The surface we are looking at has a helix on one side, the edge of a strand on the other, and loops around the rim. It belongs to a KTSC domain containing protein from an uncultured Caudovirales phage, and the binder covering it is a nanobody.

Here is the target: MAIKKAIPTDIYDEDGNMIRIEFHDGSGEHILDALWDDRDEQTSENRTEFRKWAYHMMMQKDYKVDM

And here is our starting nanobody: EVQLVESGGGLVQPGGSLRLSCAASGRTDSINYVGWFRQAPGKGRELVASILQDGDSTYYPDSVEGRFTISRDNAKRMVYLQMNSLRAEDTAVYYCAAAEEDPYGRAIMYWGQGTQVTVSS

Here is the predicted structure of the unmutated complex.
Amino acid sequence: MAIKKAIPTDIYDEDGNMIRIEFHDGSGEHILDALWDDRDEQTSENRTEFRKWAYHMMMQKDYKVDM
Amino acid sequence: EVQLVESGGGLVQPGGSLRLSCAASGRTDSINYVGWFRQAPGKGRELVASILQDGDSTYYPDSVEGRFTISRDNAKRMVYLQMNSLRAEDTAVYYCAAAEEDPYGRAIMYWGQGTQVTVSS
Repeated sequence: MAIKKAIPTDIYDEDGNMIRIEFHDGSGEHILDALWDDRDEQTSENRTEFRKWAYHMMMQKDYKVDM
Repeated sequence: EVQLVESGGGLVQPGGSLRLSCAASGRTDSINYVGWFRQAPGKGRELVASILQDGDSTYYPDSVEGRFTISRDNAKRMVYLQMNSLRAEDTAVYYCAAAEEDPYGRAIMYWGQGTQVTVSS
């Protein structure tokens, strides 16, 4: 079976606030966007935790998350 | 638009058990991924259990495998974490987490407010 890749792209607004992480496969097709809940405080720690969570979600969906 | 509220935290002796609950409200029908994270003082959040409903899979890191069990009751909109054989290092604030997926490939990532678990003699 072919390995399913998920390639993340972090999207921020003009002020540096995390908006979402876009995941595309190895051929450039869209898989999923992980969206920031705007009720959450924008801190460096929280952005790191959001990214970790989004990656765990994709890995549990049988993707290899690849930068 | 989804709200998560944890309960069931408390003080427990080493070797004890505790069951955490997470009540989800709002538009919960599209929640496909649920999990529990914990955060000890001075540390980042650590995933301790998750369910992906599509594919019917669960995940546990080695640190809790065999001691913690995640479960979900969709009819009641509840997520549970059964924690057995508790140790001092399990002391943390425990957060419920959920991803609401729409048909357009977007998943909003929600956190609850947390519930404190303290394992101490």

Every structure and binding effect that follows is computed, and none is measured. Residues are numbered sequentially along each chain, without an antibody numbering scheme.

The target's helix presents W53, H56, M57, Q60 and K61 to the nanobody's framework and CDR loops. Its strand, L32 to L35, pairs backbone to backbone with CDR3. We compare each variant with the best design so far, which we call the reference. Edits are always in the binder.

## Variant 1: D54K

The D54K change in CDR2 is predicted to decrease affinity for the target. Neither the aspartate nor the lysine holds a steady contact there. Elsewhere, binder Y33 gains a hydrogen bond to the backbone of target H56, and binder M109 leaves target A54. These shifts do not clearly explain the decline, and we keep the starting design.

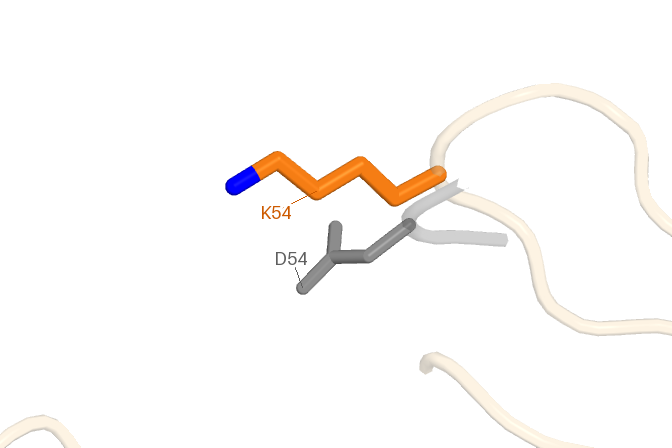
D54K has no target residue near enough to draw; in these close-ups the old side chain is gray, the new one orange and the target's residues blue. Only one of the repeated predictions is pictured each time, with dashes for its possible hydrogen bonds; the text goes by what most predictions agree on, which may be fewer bonds.

## Variant 2: A97F+Y110L

A97F+Y110L in CDR3, compared with the reference, produces looser predicted binding. Phenylalanine rests against target W53 as alanine did, but binder F37 loses its contact with that ring. The tyrosine at 110 lay against target D37 and R39, whereas leucine only grazes R39. Crowding around the tryptophan or poorer coverage of the loop could be responsible.

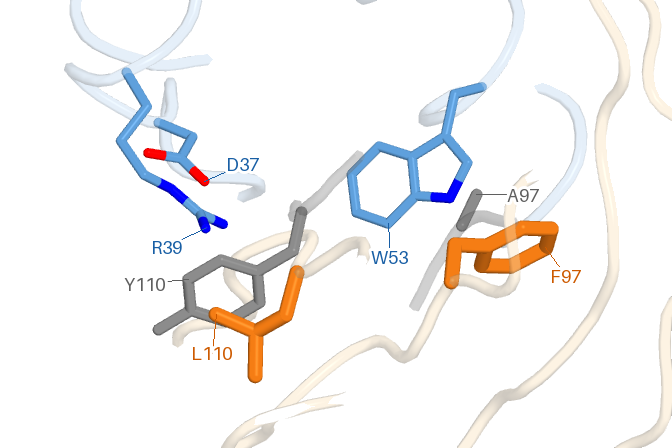
A97F+Y110L, with target D37, R39 and W53.

## Variant 3: L52D

Computed against the reference, L52D comes out about flat for binding. This CDR2 leucine sat against target Q60 and K61, and aspartate merely brushes Q60. Meanwhile, binder Y33 picks up target K61, and binder S50 and Y59 engage target H56, which may compensate. The leucine stays.

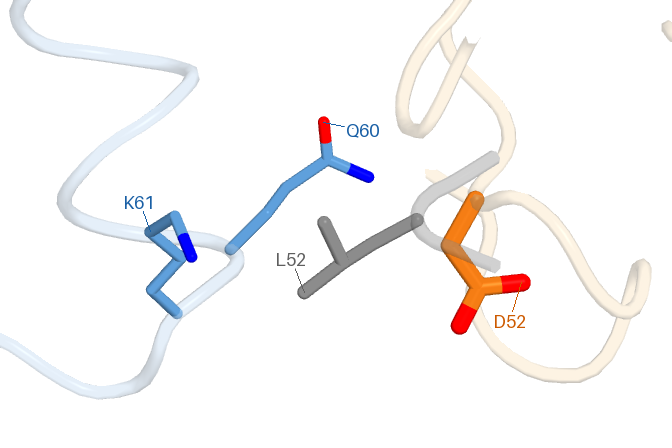
L52D beside target Q60 and K61.

## Variant 4: A107D+Y110M

Within CDR3, the A107D+Y110M change greatly decreases predicted affinity. In the reference, A107 touches target L32 and forms backbone hydrogen bonds with D33 and L35, while binder Y110 covers target D37 and R39. The variant cannot be placed reliably, so we have no new contacts to read. An acid beside target D33 could disturb the strand pairing, though either edit may contribute.

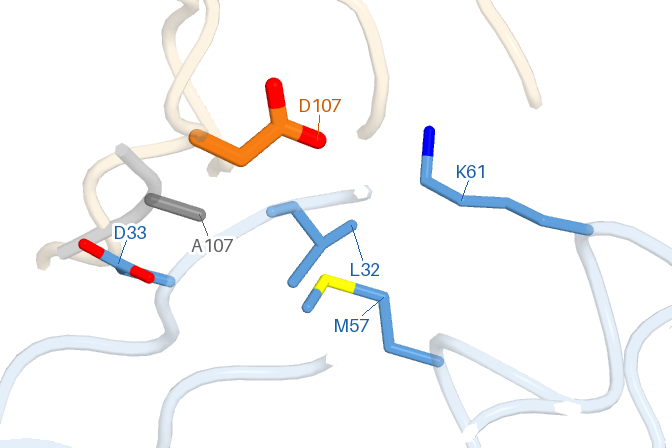
A107D, with target L32, D33, M57 and K61.

## Variant 5: Y33I

Y33I in CDR1, compared with the reference, produces tighter predicted binding. Tyrosine lay across target W53, M57 and Q60; isoleucine settles among W53, H56 and M57, and the pose shifts. Binder N32 now reaches target M57. Framework R45 gains a salt bridge to target D40 and trades a backbone hydrogen bond with E49 for one with N46, while binder V2 and Q39 lose hydrogen bonds.

A more compact hydrophobic side chain plausibly lets the nanobody sit better on the helix. We carry Y33I forward as the reference.

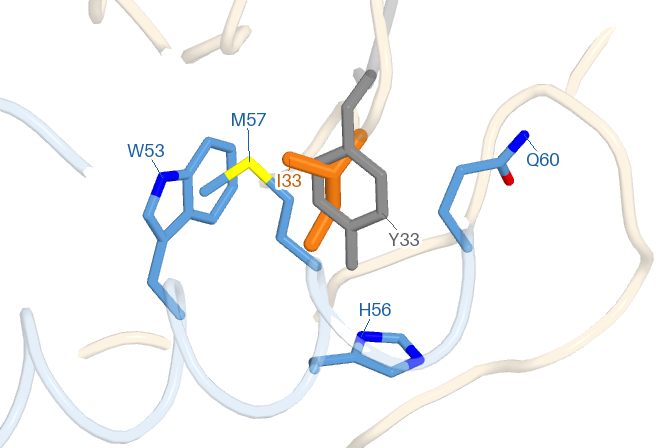
Y33I among target W53, H56, M57 and Q60.

## Variant 6: Y59H

For Y59H in CDR2, the computed outcome is strongly negative for binding. Tyrosine leaned on target H56, and histidine touches both H56 and K52. However, binder A97 loses target W53, and framework R45 comes close to target R39, positive against positive. Those indirect changes may account for a penalty that the local contacts do not explain.

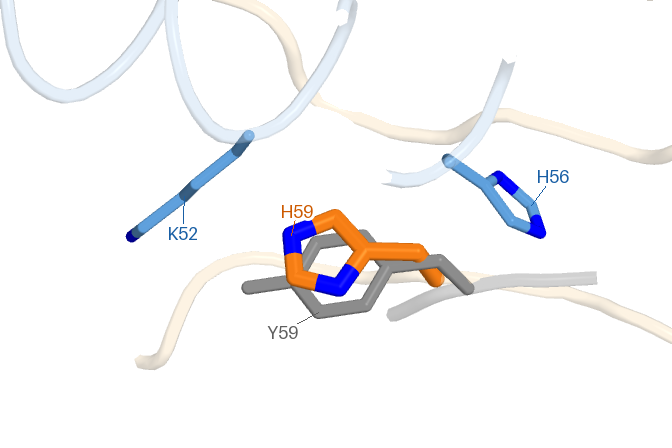
Y59H next to target K52 and H56.

## Variant 7: A98R+A107V

The A98R+A107V change in CDR3 is expected to decrease affinity sharply. Before the edits, A98 skims target W53, and A107 fits against target L32 and M57 while pairing with the strand. Afterwards, no trustworthy pose emerges. Both edits add bulk where there was only a methyl group, so lack of room at either site is a reasonable guess.

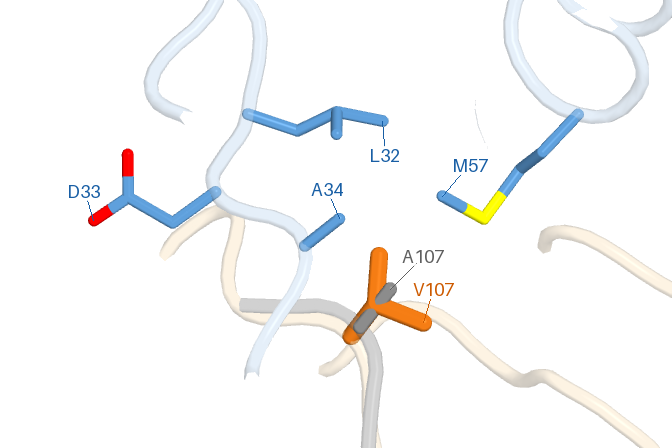
A107V, with target L32, D33, A34 and M57.

## Variant 8: N32I+I33L

N32I+I33L in CDR1, set against the reference, produces roughly equivalent predicted binding. Position 32 still touches target M57 and Q60, and leucine at 33 meets target W53, H56 and M57 just as isoleucine did. Binder S57 adds a backbone hydrogen bond to target H56 without evident benefit. Similar-sized side chains seem to do similar jobs here, and neither edit is kept.

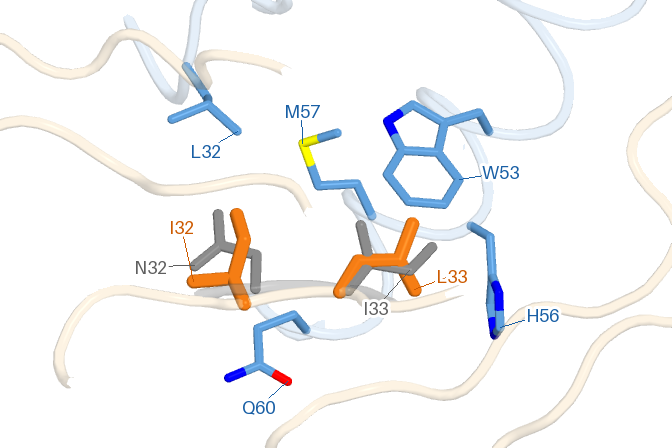
N32I+I33L, with target L32, W53, H56, M57 and Q60.

## Variant 9: I33V

Computed against the reference, I33V is heavily negative for binding. Valine keeps target W53 and M57 but falls short of H56. The losses spread: binder N32 leaves target M57, binder M109 leaves target F50, and binder A107 loses its backbone hydrogen bond with target L35. Valine is just one carbon smaller, which suggests that this position needs a certain reach to support the surrounding interface.

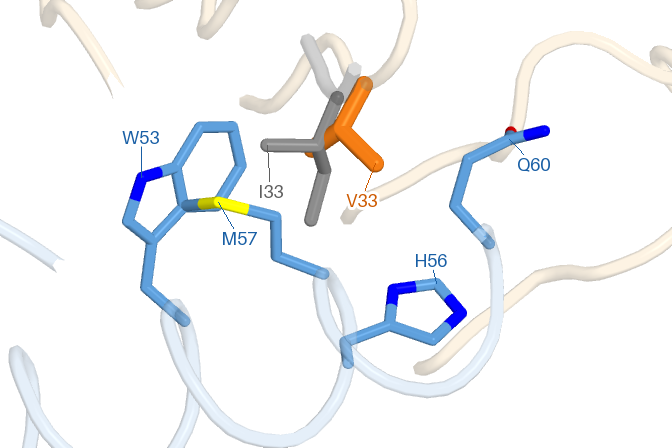
I33V facing target W53, H56, M57 and Q60.

## Variant 10: V34L+G55D

The V34L+G55D change decreases modelled affinity. In CDR1, position 34 hardly meets target W53 with either side chain. In CDR2, glycine's faint contact with target Q60 disappears with aspartate. The contacts explain little here; the cost may lie in the nanobody's own packing or loop shape.

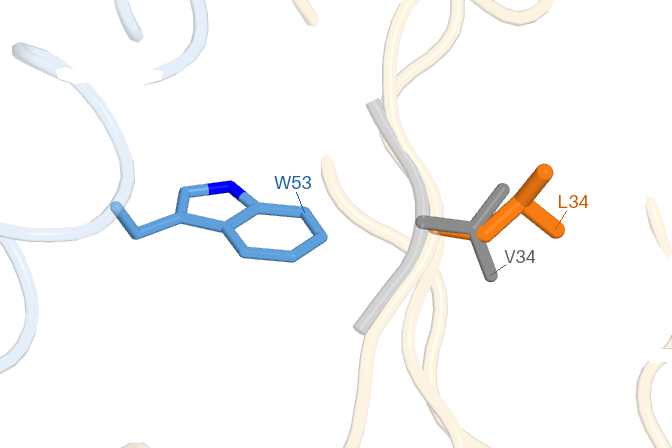
V34L near target W53.

## Variant 11: D54E+M109F

D54E+M109F, compared with the reference, produces looser predicted binding. Notice that in the current pose, binder D54 does engage target Q60. Glutamate preserves the packing and the backbone hydrogen bond there but gives up the side-chain hydrogen bond. In CDR3, methionine touched target F50 and W53, whereas phenylalanine touches D37 and W53, and binder A99 loses target M57. We cannot assign the decline to either edit alone.

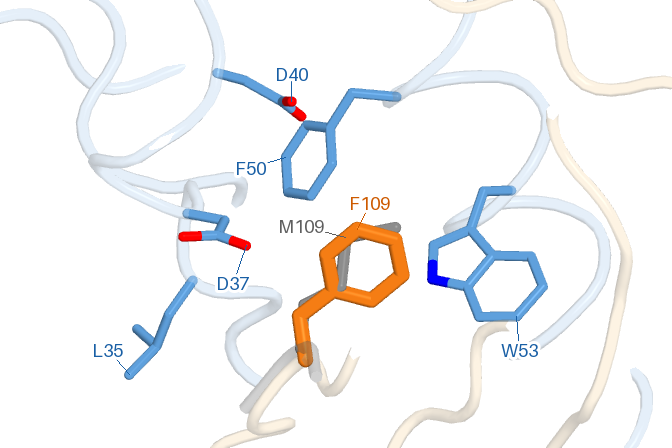
M109F, with target L35, D37, D40, F50 and W53.

## Variant 12: G35N+Q53H

For G35N+Q53H, the computed outcome is severely negative for binding. In the reference, G35 of CDR1 grazes target W53, and Q53 of CDR2 grazes target Q60. The variant yields no dependable arrangement of the complex. Glycine may be leaving space for the tryptophan that asparagine would occupy, but the histidine could also be at fault.

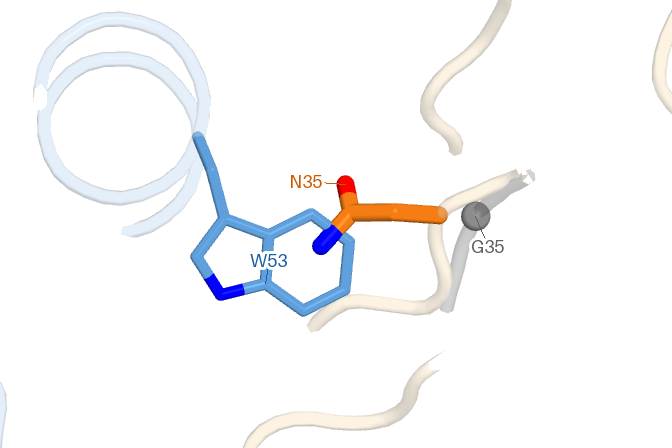
G35N near target W53, with the variant laid onto the earlier design's pose.

## Variant 13: V34I+M109L

The V34I+M109L change is predicted to lower affinity. Position 34 remains at the fringe of target W53. At 109, leucine keeps target W53 but lacks methionine's contact with F50, and binder A97 also slips off the tryptophan. These conservative edits appear to give up packing without gaining any in return.

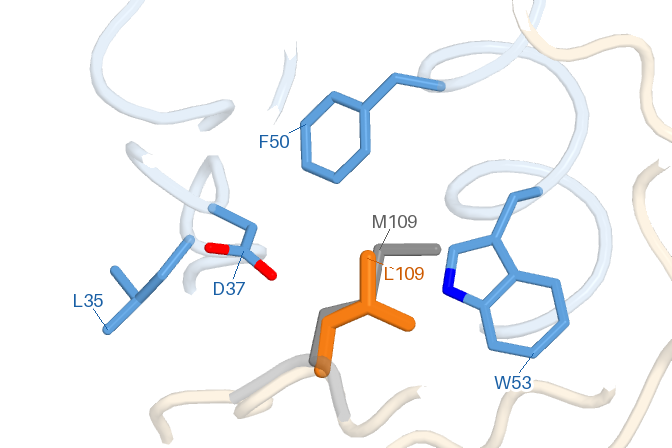
M109L, with target L35, D37, F50 and W53.

## Variant 14: D54K+M109P

D54K+M109P, compared with the reference, produces tighter predicted binding. Lysine keeps the backbone hydrogen bond to target Q60 and exchanges aspartate's other contacts there for a salt bridge with target D62. Proline gives up methionine's hold on target F50 and W53 and lies against L35 and D37. Binder N32 and A99 lose some contact with the helix.

Lysine complements an acidic rim, and proline may stiffen CDR3 beside the strand. Remember that D54K alone lowered predicted affinity in the starting pose, where it reached nothing, so its value may depend on the pose or on its partner. Both edits join Y33I in the reference.

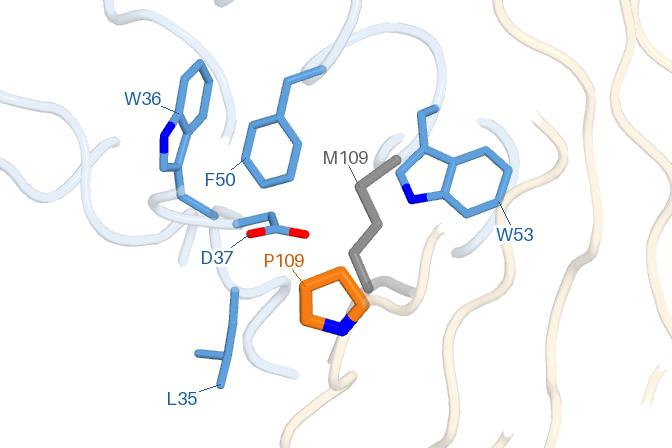
M109P, with target L35, W36, D37, F50 and W53.

## Variant 15: L52K

Computed against this reference, L52K is strongly negative for binding. Leucine now spans target H56, M59 and Q60. Lysine retains only Q60, adding a hydrogen bond to its backbone, while neighbouring binder K54 loses both its backbone hydrogen bond to Q60 and its salt bridge with target D62. Aspartate was tolerated at 52 in the starting pose, but the leucine now seems to have more to lose, and the new lysine may also displace K54.

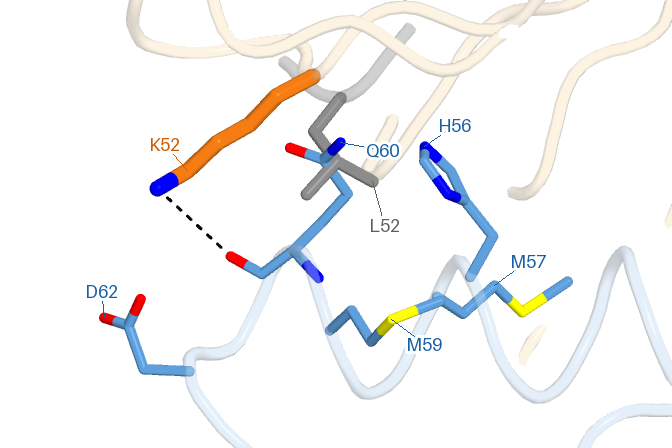
L52K, with target H56, M57, M59, Q60 and D62.

## Variant 16: S50R+A107S

The S50R+A107S change greatly reduces predicted affinity. In CDR2, arginine keeps serine's hydrogen bond to target H56 but leans on that histidine instead of W53. Binder L52 and S57 lose their contacts with it, and framework L47 loses target K52. At 107, serine still touches target L32 and M57, but the backbone hydrogen bond with L35 is gone. Crowding on the helix and frayed strand pairing could both contribute.

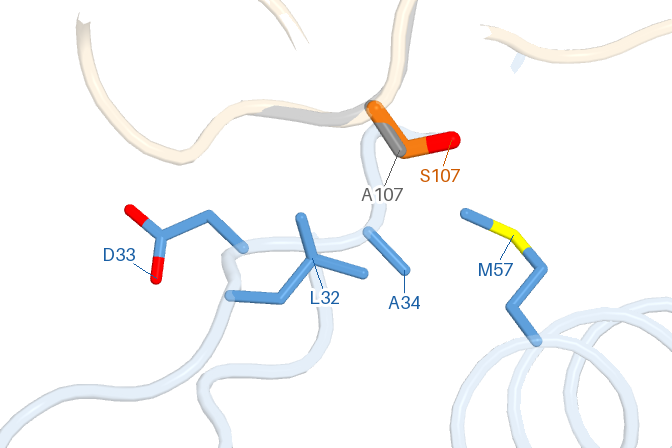
A107S beside target L32, D33, A34 and M57.

## Variant 17: N32I+I33Q

N32I+I33Q in CDR1, compared with the reference, produces tighter modelled binding. Asparagine at 32 touched only target Q60, and isoleucine adds M57. Glutamine at 33 lets go of target H56, stays against W53 and M57, and hydrogen bonds to the backbone of W53. Binder K54 gains packing with target Q60, although binder A97 and A99 lose helix contacts.

Glutamine seems to offer enough reach along with a polar tip that finds a partner. N32I brought no net gain alongside I33L, which hints at a role for the glutamine, but that was in a different background. We keep both edits.

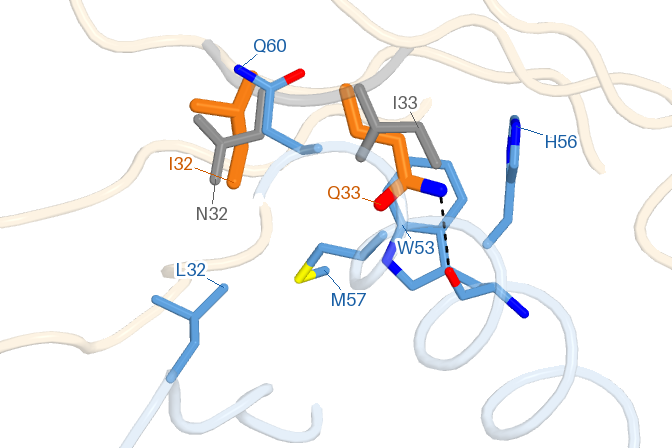
N32I+I33Q, with target L32, W53, H56, M57 and Q60.

## What this surface asks for

That variant is our best overall. It carries N32I+Y33Q+D54K+M109P relative to the start, has a confidently modelled interface, and is predicted to bind far better.

Here is its sequence: EVQLVESGGGLVQPGGSLRLSCAASGRTDSIIQVGWFRQAPGKGRELVASILQKGDSTYYPDSVEGRFTISRDNAKRMVYLQMNSLRAEDTAVYYCAAAEEDPYGRAIPYWGQGTQVTVSS

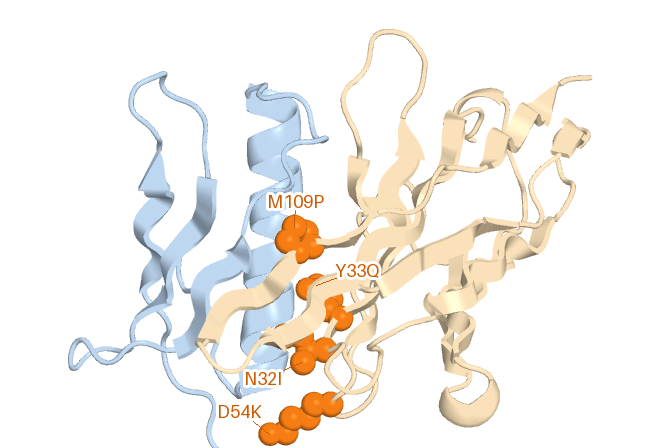
The final complex, with the target pale blue, the binder pale orange and the side chains that differ from the start as orange spheres.

So what do the predictions favor? On the target's helix, they favor a medium-sized side chain at binder position 33, against W53 and M57. Isoleucine serves, as do leucine and glutamine with isoleucine at 32, while tyrosine appears too bulky and valine too short. Binder F37, L47 and S50 surround the target's tryptophan, and binder S50, L52, S57 and Y59 attend to target H56. In this pose, the preferred CDR2 has leucine at 52 and lysine at 54, within reach of target D62.

Along the target's strand, they favor intact backbone pairing through binder G105 and A107. Proline at 109 covers target L35 and D37, though its predicted benefit appears only together with K54. Binder E101 supplies an acid for target K61, and framework W111 covers the target's loop at D37 and R39.

Finally, the predictions argue against valine at 33, histidine at 59 and lysine at 52, each costly on its own. They also counsel caution about enlarging the binder's small residues at 35, 50, 55, 97, 98 and especially 107. That evidence comes from paired edits, but it consistently favors leaving those positions small.